# Editing a minibinder against a Bacteroidota DUF3237 protein

Our target is a DUF3237 domain-containing protein from Bacteroidota, possibly a single domain of it. The site we are looking at spans several strands, a helix and nearby loops, mixing hydrophobic side chains with charged ones.

Here is the target: MENTLEKTDLALLFKEQVVLTDFVEYGFSMQDLVNGERIPEEGARFDIYFEGDLIGEKINGKISGVDYLEVRTDGRFFLDLHAKILTNDGAQIQVTETGINDNGALKLNMEFHTNDKRYTWLNRTQVLGLGTVDFNTGQAIVKGYSL

And here is our starting minibinder, 83 residues long: LSRTEELRRFLLALIATKAAIKILEKEYGYDREDARSIALEIVEQNGERLAQKNTEPEIEALVRELVKGAGRILRELRRARGR

Every structure and binding outcome I describe comes from prediction, and none from measurement.

The binder's first helix lays Leu7, Phe10, Leu11, Leu14 and Ile15 against hydrophobic target residues, including Leu20, Phe23, Met30 and Phe77. Its second helix brings charged side chains to the target's Glu51, Asp53 and Lys62. We compare each design with the best so far, which I call the working design.

## p.Glu6Ala

Predicted binding after p.Glu6Ala is essentially unchanged, so we keep the starting design. Glu6, on the binder's first helix, rests against the target's Phe135, and alanine does too. That contact apparently needs neither the charge nor the length of glutamate.

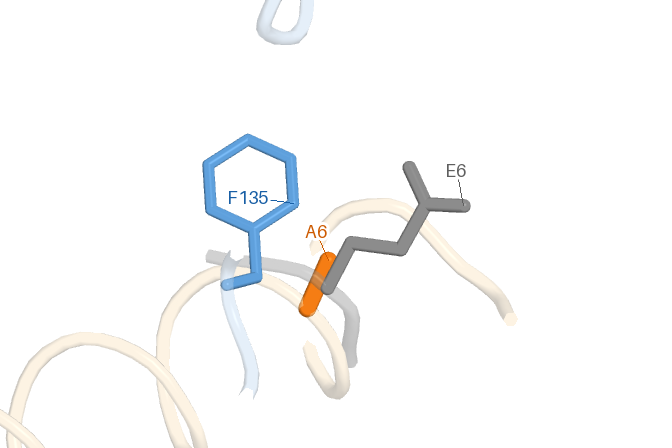
Here is p.Glu6Ala beside target Phe135, with the old side chain gray, the new one orange and the target blue. These views use one predicted model apiece and draw its polar contacts as dashes; the description keeps to bonds found in a majority of the models.

## p.Arg8His and p.Arg36Asp

With p.Arg8His and p.Arg36Asp on the binder, predicted binding falls far below the working design's, and we keep neither. Binder Arg8 was touching target Val34, while Arg36 formed salt bridges with target Glu51 and Asp53. Aspartate might repel those acids, but this variant cannot be placed reliably, and we cannot separate the edits.

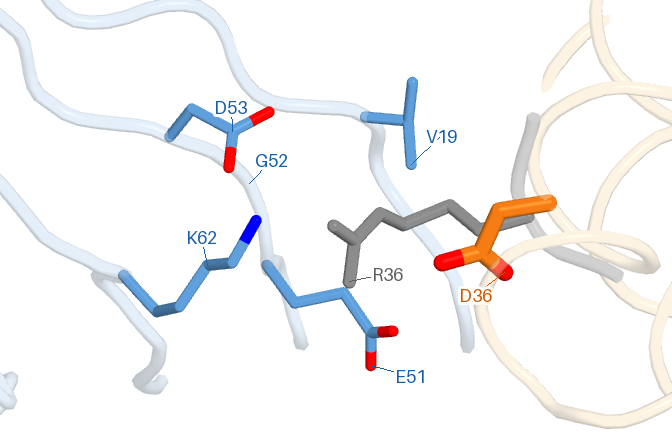
We see p.Arg36Asp laid onto the earlier design's pose, near target Val19, Glu51, Asp53 and Lys62.

## p.Leu11Ala

What p.Leu11Ala produces is much tighter predicted binding, and this becomes the working design. The binder's leucine lay against Met30 and Val34 on the target's helix; alanine meets Met30 and Leu33.

Look also at the neighbors. Binder Arg3, Thr4 and Leu7 gain contacts with target Phe77, Gly36 and Ile39, respectively, while binder Phe10 leaves target Val133 and binder Val43 leaves target Thr137. My inference is that the smaller side chain lets the beginning of the first helix settle closer.

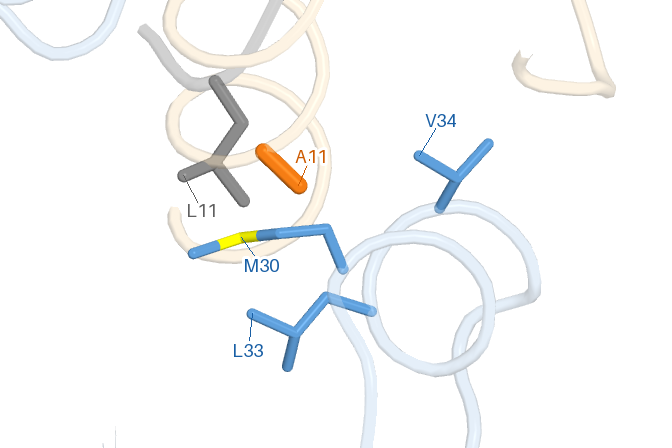
This is p.Leu11Ala with target Met30, Leu33 and Val34.

## p.Glu33Phe

The p.Glu33Phe variant shows about the same modelled binding, and we leave it aside. Glu33, on the binder's second helix, forms a salt bridge with target Lys62 but also sits near the negative Asp53. Phenylalanine makes no lasting contact. Losing an attraction and a repulsion together may roughly cancel.

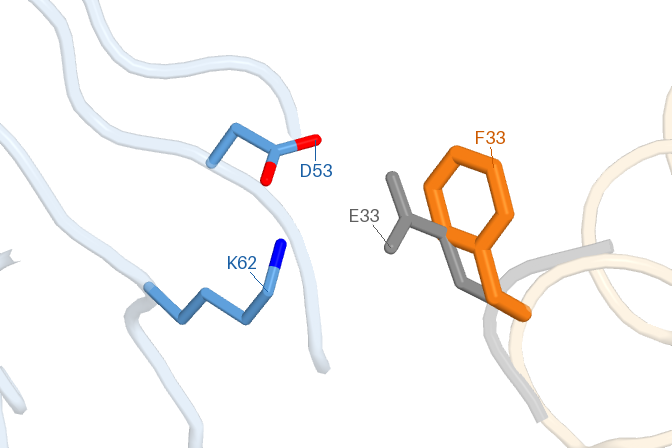
Target Asp53 and Lys62 appear beside p.Glu33Phe.

## p.Arg9Glu and p.Lys18Gln

Binding after p.Arg9Glu and p.Lys18Gln is predicted to be reduced, so the working design stands. Binder Arg9 hydrogen-bonds to target Asn136, whereas glutamate only grazes that loop. At binder position 18, a salt bridge to target Asp22 becomes a hydrogen bond. The backbone hydrogen bond between binder Phe10 and target Phe135 also goes. Either edit could be responsible.

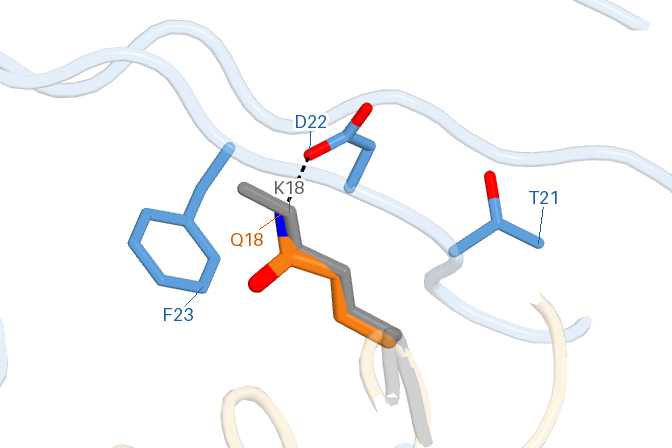
Here is p.Lys18Gln with target Thr21, Asp22 and Phe23.

## p.Thr4Asn and p.Leu12Tyr

Put p.Thr4Asn and p.Leu12Tyr on the binder, and computed binding goes down; we drop both. Asparagine loses threonine's contact with target Gly36, while tyrosine still touches target Val34, as leucine did. Binder Arg9 gains a contact with target Phe135. The cost may lie in the lost loop contact or in the bulkier ring.

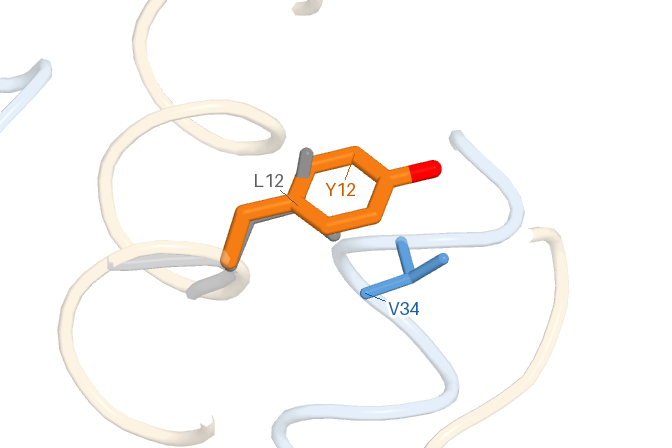
We see p.Leu12Tyr next to target Val34.

## p.Thr17Trp

What p.Thr17Trp produces is far weaker predicted binding, and we discard it. Binder Thr17 only skims target Val19, Leu20 and Thr137. Tryptophan presses against Val19 and Thr137 and hydrogen-bonds to the latter's backbone. Meanwhile, binder Phe10 loses its backbone bond and binder Leu40 leaves target Val19. The large ring plausibly makes its own contacts by disturbing the fit around it.

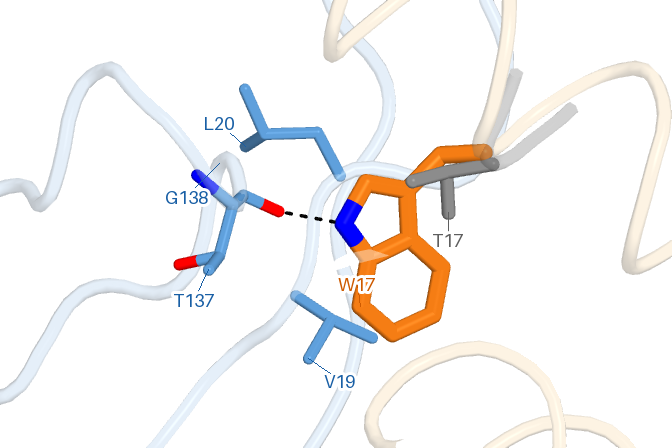
This is p.Thr17Trp among target Val19, Leu20, Thr137 and Gly138.

## p.Leu7Asn and p.Ala11Leu

The variant with p.Leu7Asn and p.Ala11Leu shows much poorer predicted binding and goes no further. Binder Leu7 was nestled against target Leu33, Ile39 and Phe77, and Ala11 against target Met30 and Leu33. We have no trustworthy structure for their replacements. Leucine at 11 has already fared worse than alanine, and a polar asparagine facing a hydrophobic patch may add to the cost.

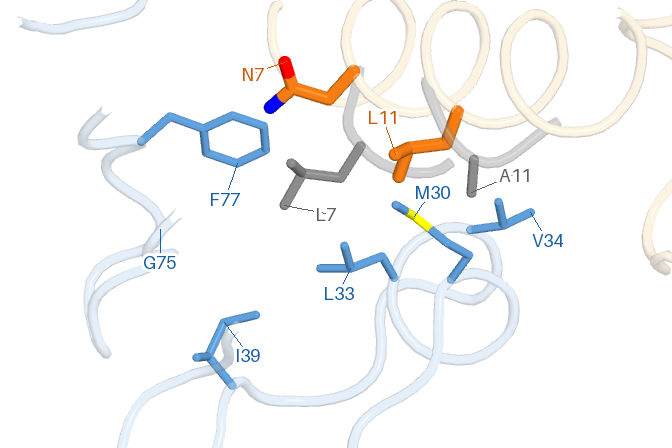
Here are p.Leu7Asn and p.Ala11Leu with target residues including Met30, Leu33, Ile39 and Phe77.

## p.Glu44His

Modelled binding after p.Glu44His is about the same, so we retain glutamate. Both side chains reach from the binder's second helix to target Thr137, and binder Ala13 now touches target Asn136. Notice that binder Phe10 again loses its backbone bond, and Leu40 its contact with target Val19. Those losses alone therefore seem unlikely to explain the tryptophan result.

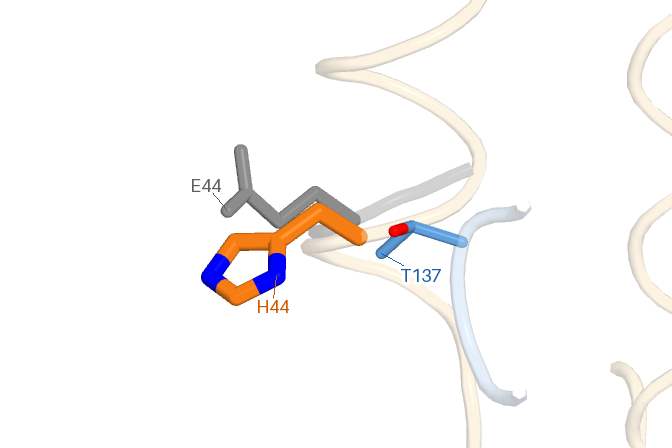
Target Thr137 appears beside p.Glu44His.

## p.Glu33Val

With p.Glu33Val on the binder, predicted binding is flat, and the working design stays. Like phenylalanine, valine gives up both the attraction to target Lys62 and the repulsion from Asp53, and finds no stable partner. Binder Val43 regains target Thr137 without evident benefit.

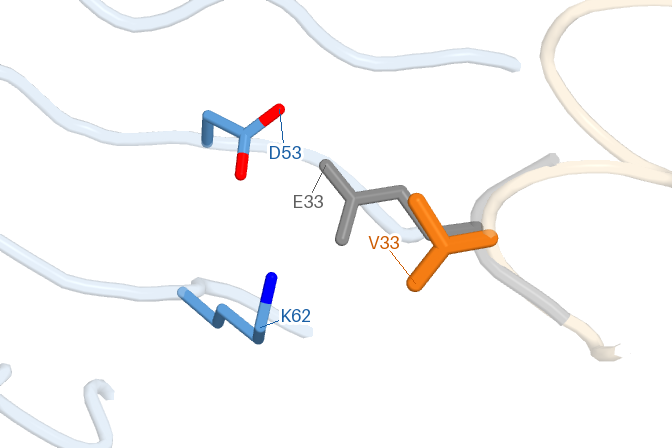
We see p.Glu33Val with target Asp53 and Lys62.

## p.Arg36Ile and p.Leu40Ala

What p.Arg36Ile and p.Leu40Ala produce together is tighter predicted binding, and both join Ala11 in the working design. Binder Arg36 had salt bridges to target Glu51 and Asp53, but lay near the positive Lys62. Isoleucine keeps the packing against target Val19 and Glu51 and adds Thr21. Binder Ala40 still touches target Val19 but no longer packs against Gln139, and binder Val43 regains target Thr137.

Exposed salt bridges often contribute little, because water competes for the charges. Compact nonpolar side chains may simply fit these strands better, though we cannot credit either edit alone.

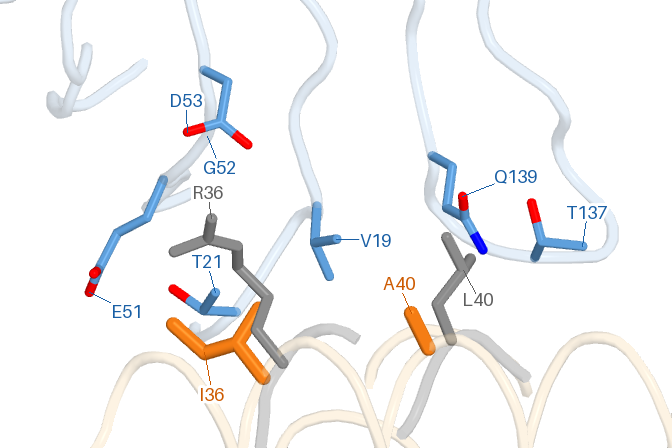
Here are p.Arg36Ile and p.Leu40Ala with target residues including Val19, Thr21, Glu51, Asp53 and Gln139.

## p.Leu12Ile

The p.Leu12Ile variant shows essentially unchanged computed binding, so leucine stays. Both isomers lean on target Val34, which suggests that this contact tolerates a change in branching.

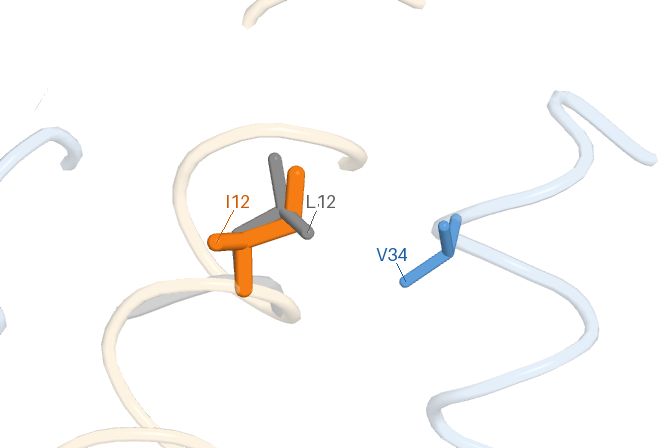
This is p.Leu12Ile beside target Val34.

## p.Ala11Tyr and p.Arg32Tyr

Predicted binding after p.Ala11Tyr and p.Arg32Tyr is sharply reduced, and we keep neither. Binder Tyr11 touches target Met30, Gln31 and Val34, giving up Leu33. Binder Arg3 and Thr4 lose target Phe77 and Gly36, and binder Arg8 loses its hydrogen bond to target Val34's backbone.

This fits the idea that bulk at position 11 holds the helix away. However, binder Tyr32 also gives up a salt bridge to target Glu51 while still touching it, so the cost may be shared.

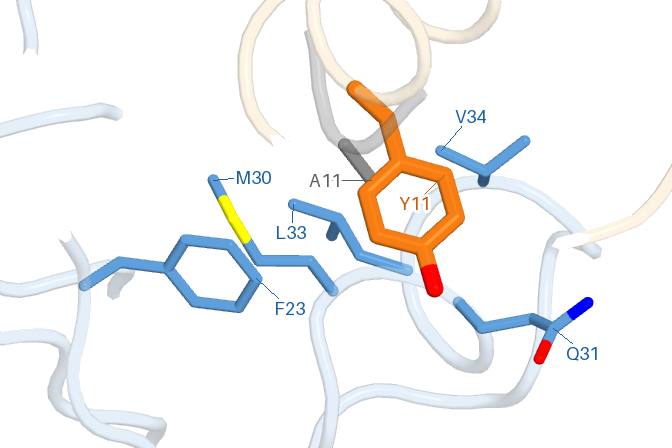
We see p.Ala11Tyr among target Phe23, Met30, Gln31, Leu33 and Val34.

## p.Arg8Trp

Put p.Arg8Trp on the binder, and modelled binding goes down, so arginine stays. Tryptophan still touches target Val34 but lacks arginine's hydrogen bond to its backbone, and binder Thr4 loses target Gly36. Binder Glu6, Arg9 and Phe10 gain contacts with target Asn103, Phe135 and Leu69, respectively, which apparently do not compensate.

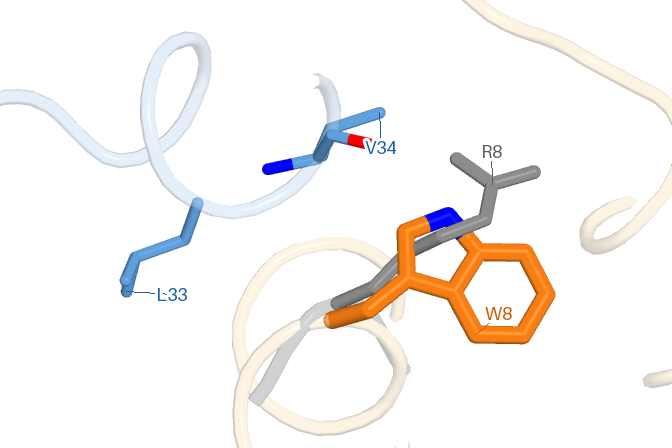
Target Leu33 and Val34 appear beside p.Arg8Trp.

## p.Glu6Gln

What p.Glu6Gln produces is practically unaltered predicted binding, and we pass over it. Glutamine keeps the contact with target Phe135 and adds a hydrogen bond to Asn103. Binder Ala40's backbone also bonds to target Gln139. These bonds may do little more than replace bonds to water.

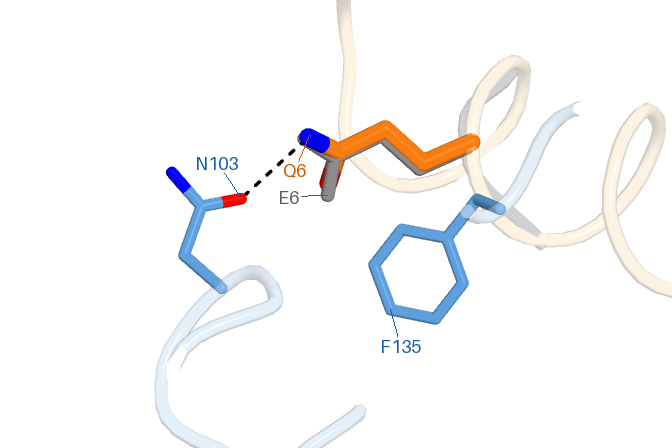
Here is p.Glu6Gln with target Asn103 and Phe135.

## p.Leu7Met

The p.Leu7Met variant shows similar predicted binding and is not carried forward. In the current working design, binder Leu7 touches target Leu33 and Phe77; methionine reaches Ile39 as well. Either hydrophobic side chain seems to suit this patch.

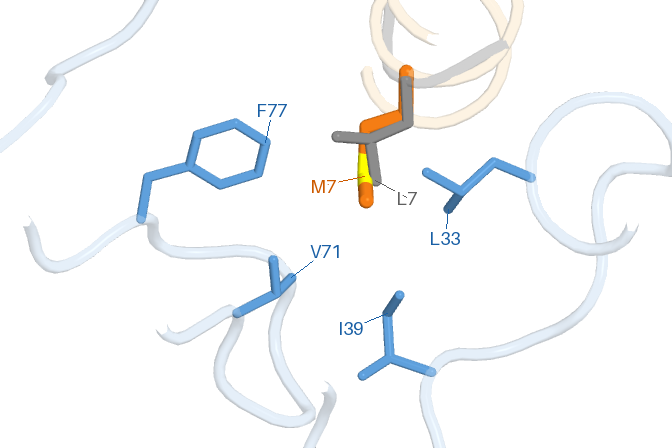
This is p.Leu7Met among target Leu33, Ile39, Val71 and Phe77.

## p.Glu6Gln and p.Gly47Val

Computed binding after p.Glu6Gln and p.Gly47Val is about level, so we adopt neither. Binder Gln6 again bonds to target Asn103, and Ala40's backbone to target Gln139. On the binder's second helix, Val47 reaches target Asn136, where glycine had no persistent contact. These additions bring no apparent advantage.

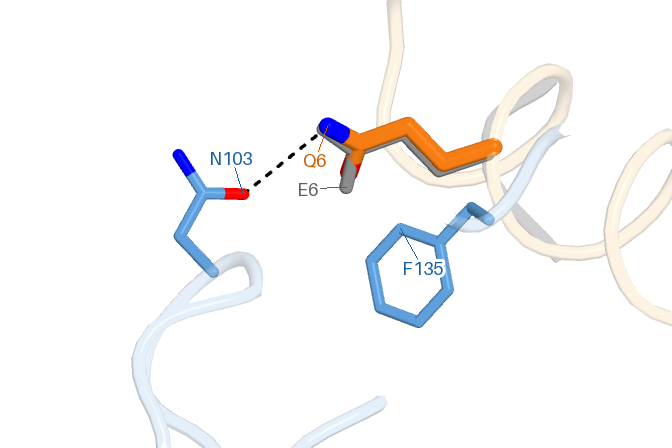
We see this pair's p.Glu6Gln edit with target Asn103 and Phe135.

## p.Gly47Val

With p.Gly47Val alone on the binder, predicted binding is flat, and glycine stays. Valine again touches target Asn136, and binder Ala40's backbone bonds to target Gln139. Each edit is neutral alone, so the previous pair is unlikely to hide a gain offset by a loss.

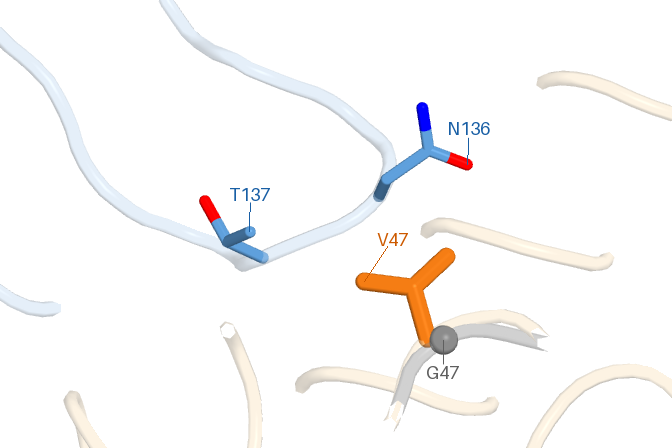
Target Asn136 and Thr137 appear beside p.Gly47Val.

## p.Glu6Gln and p.Leu12Ile

What p.Glu6Gln and p.Leu12Ile produce is much the same modelled binding, and the working design stands. Binder positions 6 and 12 keep their contacts with target Phe135 and Val34. This time glutamine makes no hydrogen bond to target Asn103, suggesting that the bond is marginal.

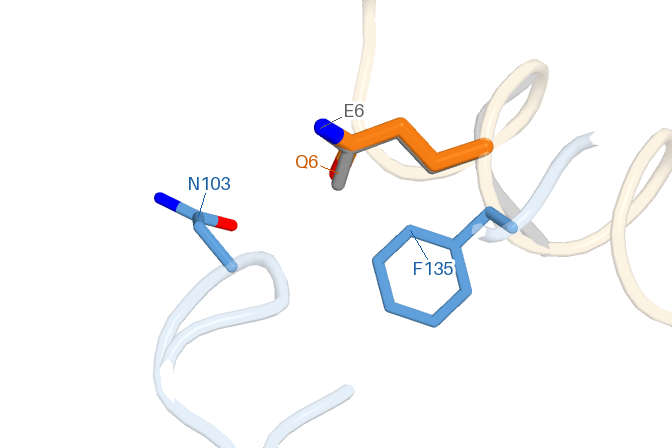
Here is p.Glu6Gln in this variant, beside target Asn103 and Phe135.

## Taking stock: p.Leu11Ala, p.Arg36Ile and p.Leu40Ala

Our best design overall carries these three edits. It is predicted to bind far better than the start, with a confidently modelled interface.

Its sequence is: LSRTEELRRFALALIATKAAIKILEKEYGYDREDAISIAAEIVEQNGERLAQKNTEPEIEALVRELVKGAGRILRELRRARGR

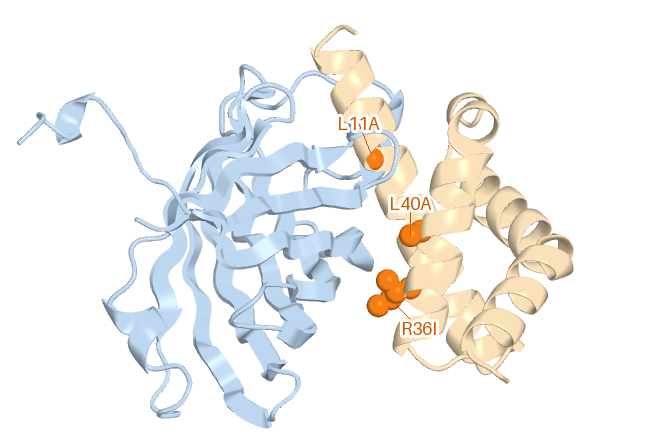
The whole complex shows the target in pale blue and the binder in pale orange, with p.Leu11Ala, p.Arg36Ile and p.Leu40Ala as orange spheres.

So what does this target want? The predictions favor a hydrophobic face on the binder's first helix, with leucine or methionine at 7 and a small alanine at 11. Binder Phe10, Leu14 and Ile15 complete that face, though no edit tests them. Arginine is favored over tryptophan at 8, probably for its bond to the target's backbone. Binder Thr4, Arg9, Lys18 and Arg32 look worth keeping, but that evidence comes only from paired edits.

On the second helix, the predictions favor isoleucine at 36 together with alanine at 40, over target Val19. Binder positions 6, 33, 44 and 47 tolerate the replacements we have seen, and 12 accepts isoleucine. The predictions argue against bulk at 11 or 17 and, less certainly, against a polar residue at 7 or an acid at 36. Above all, they favor side chains sized to let both helices sit against the target.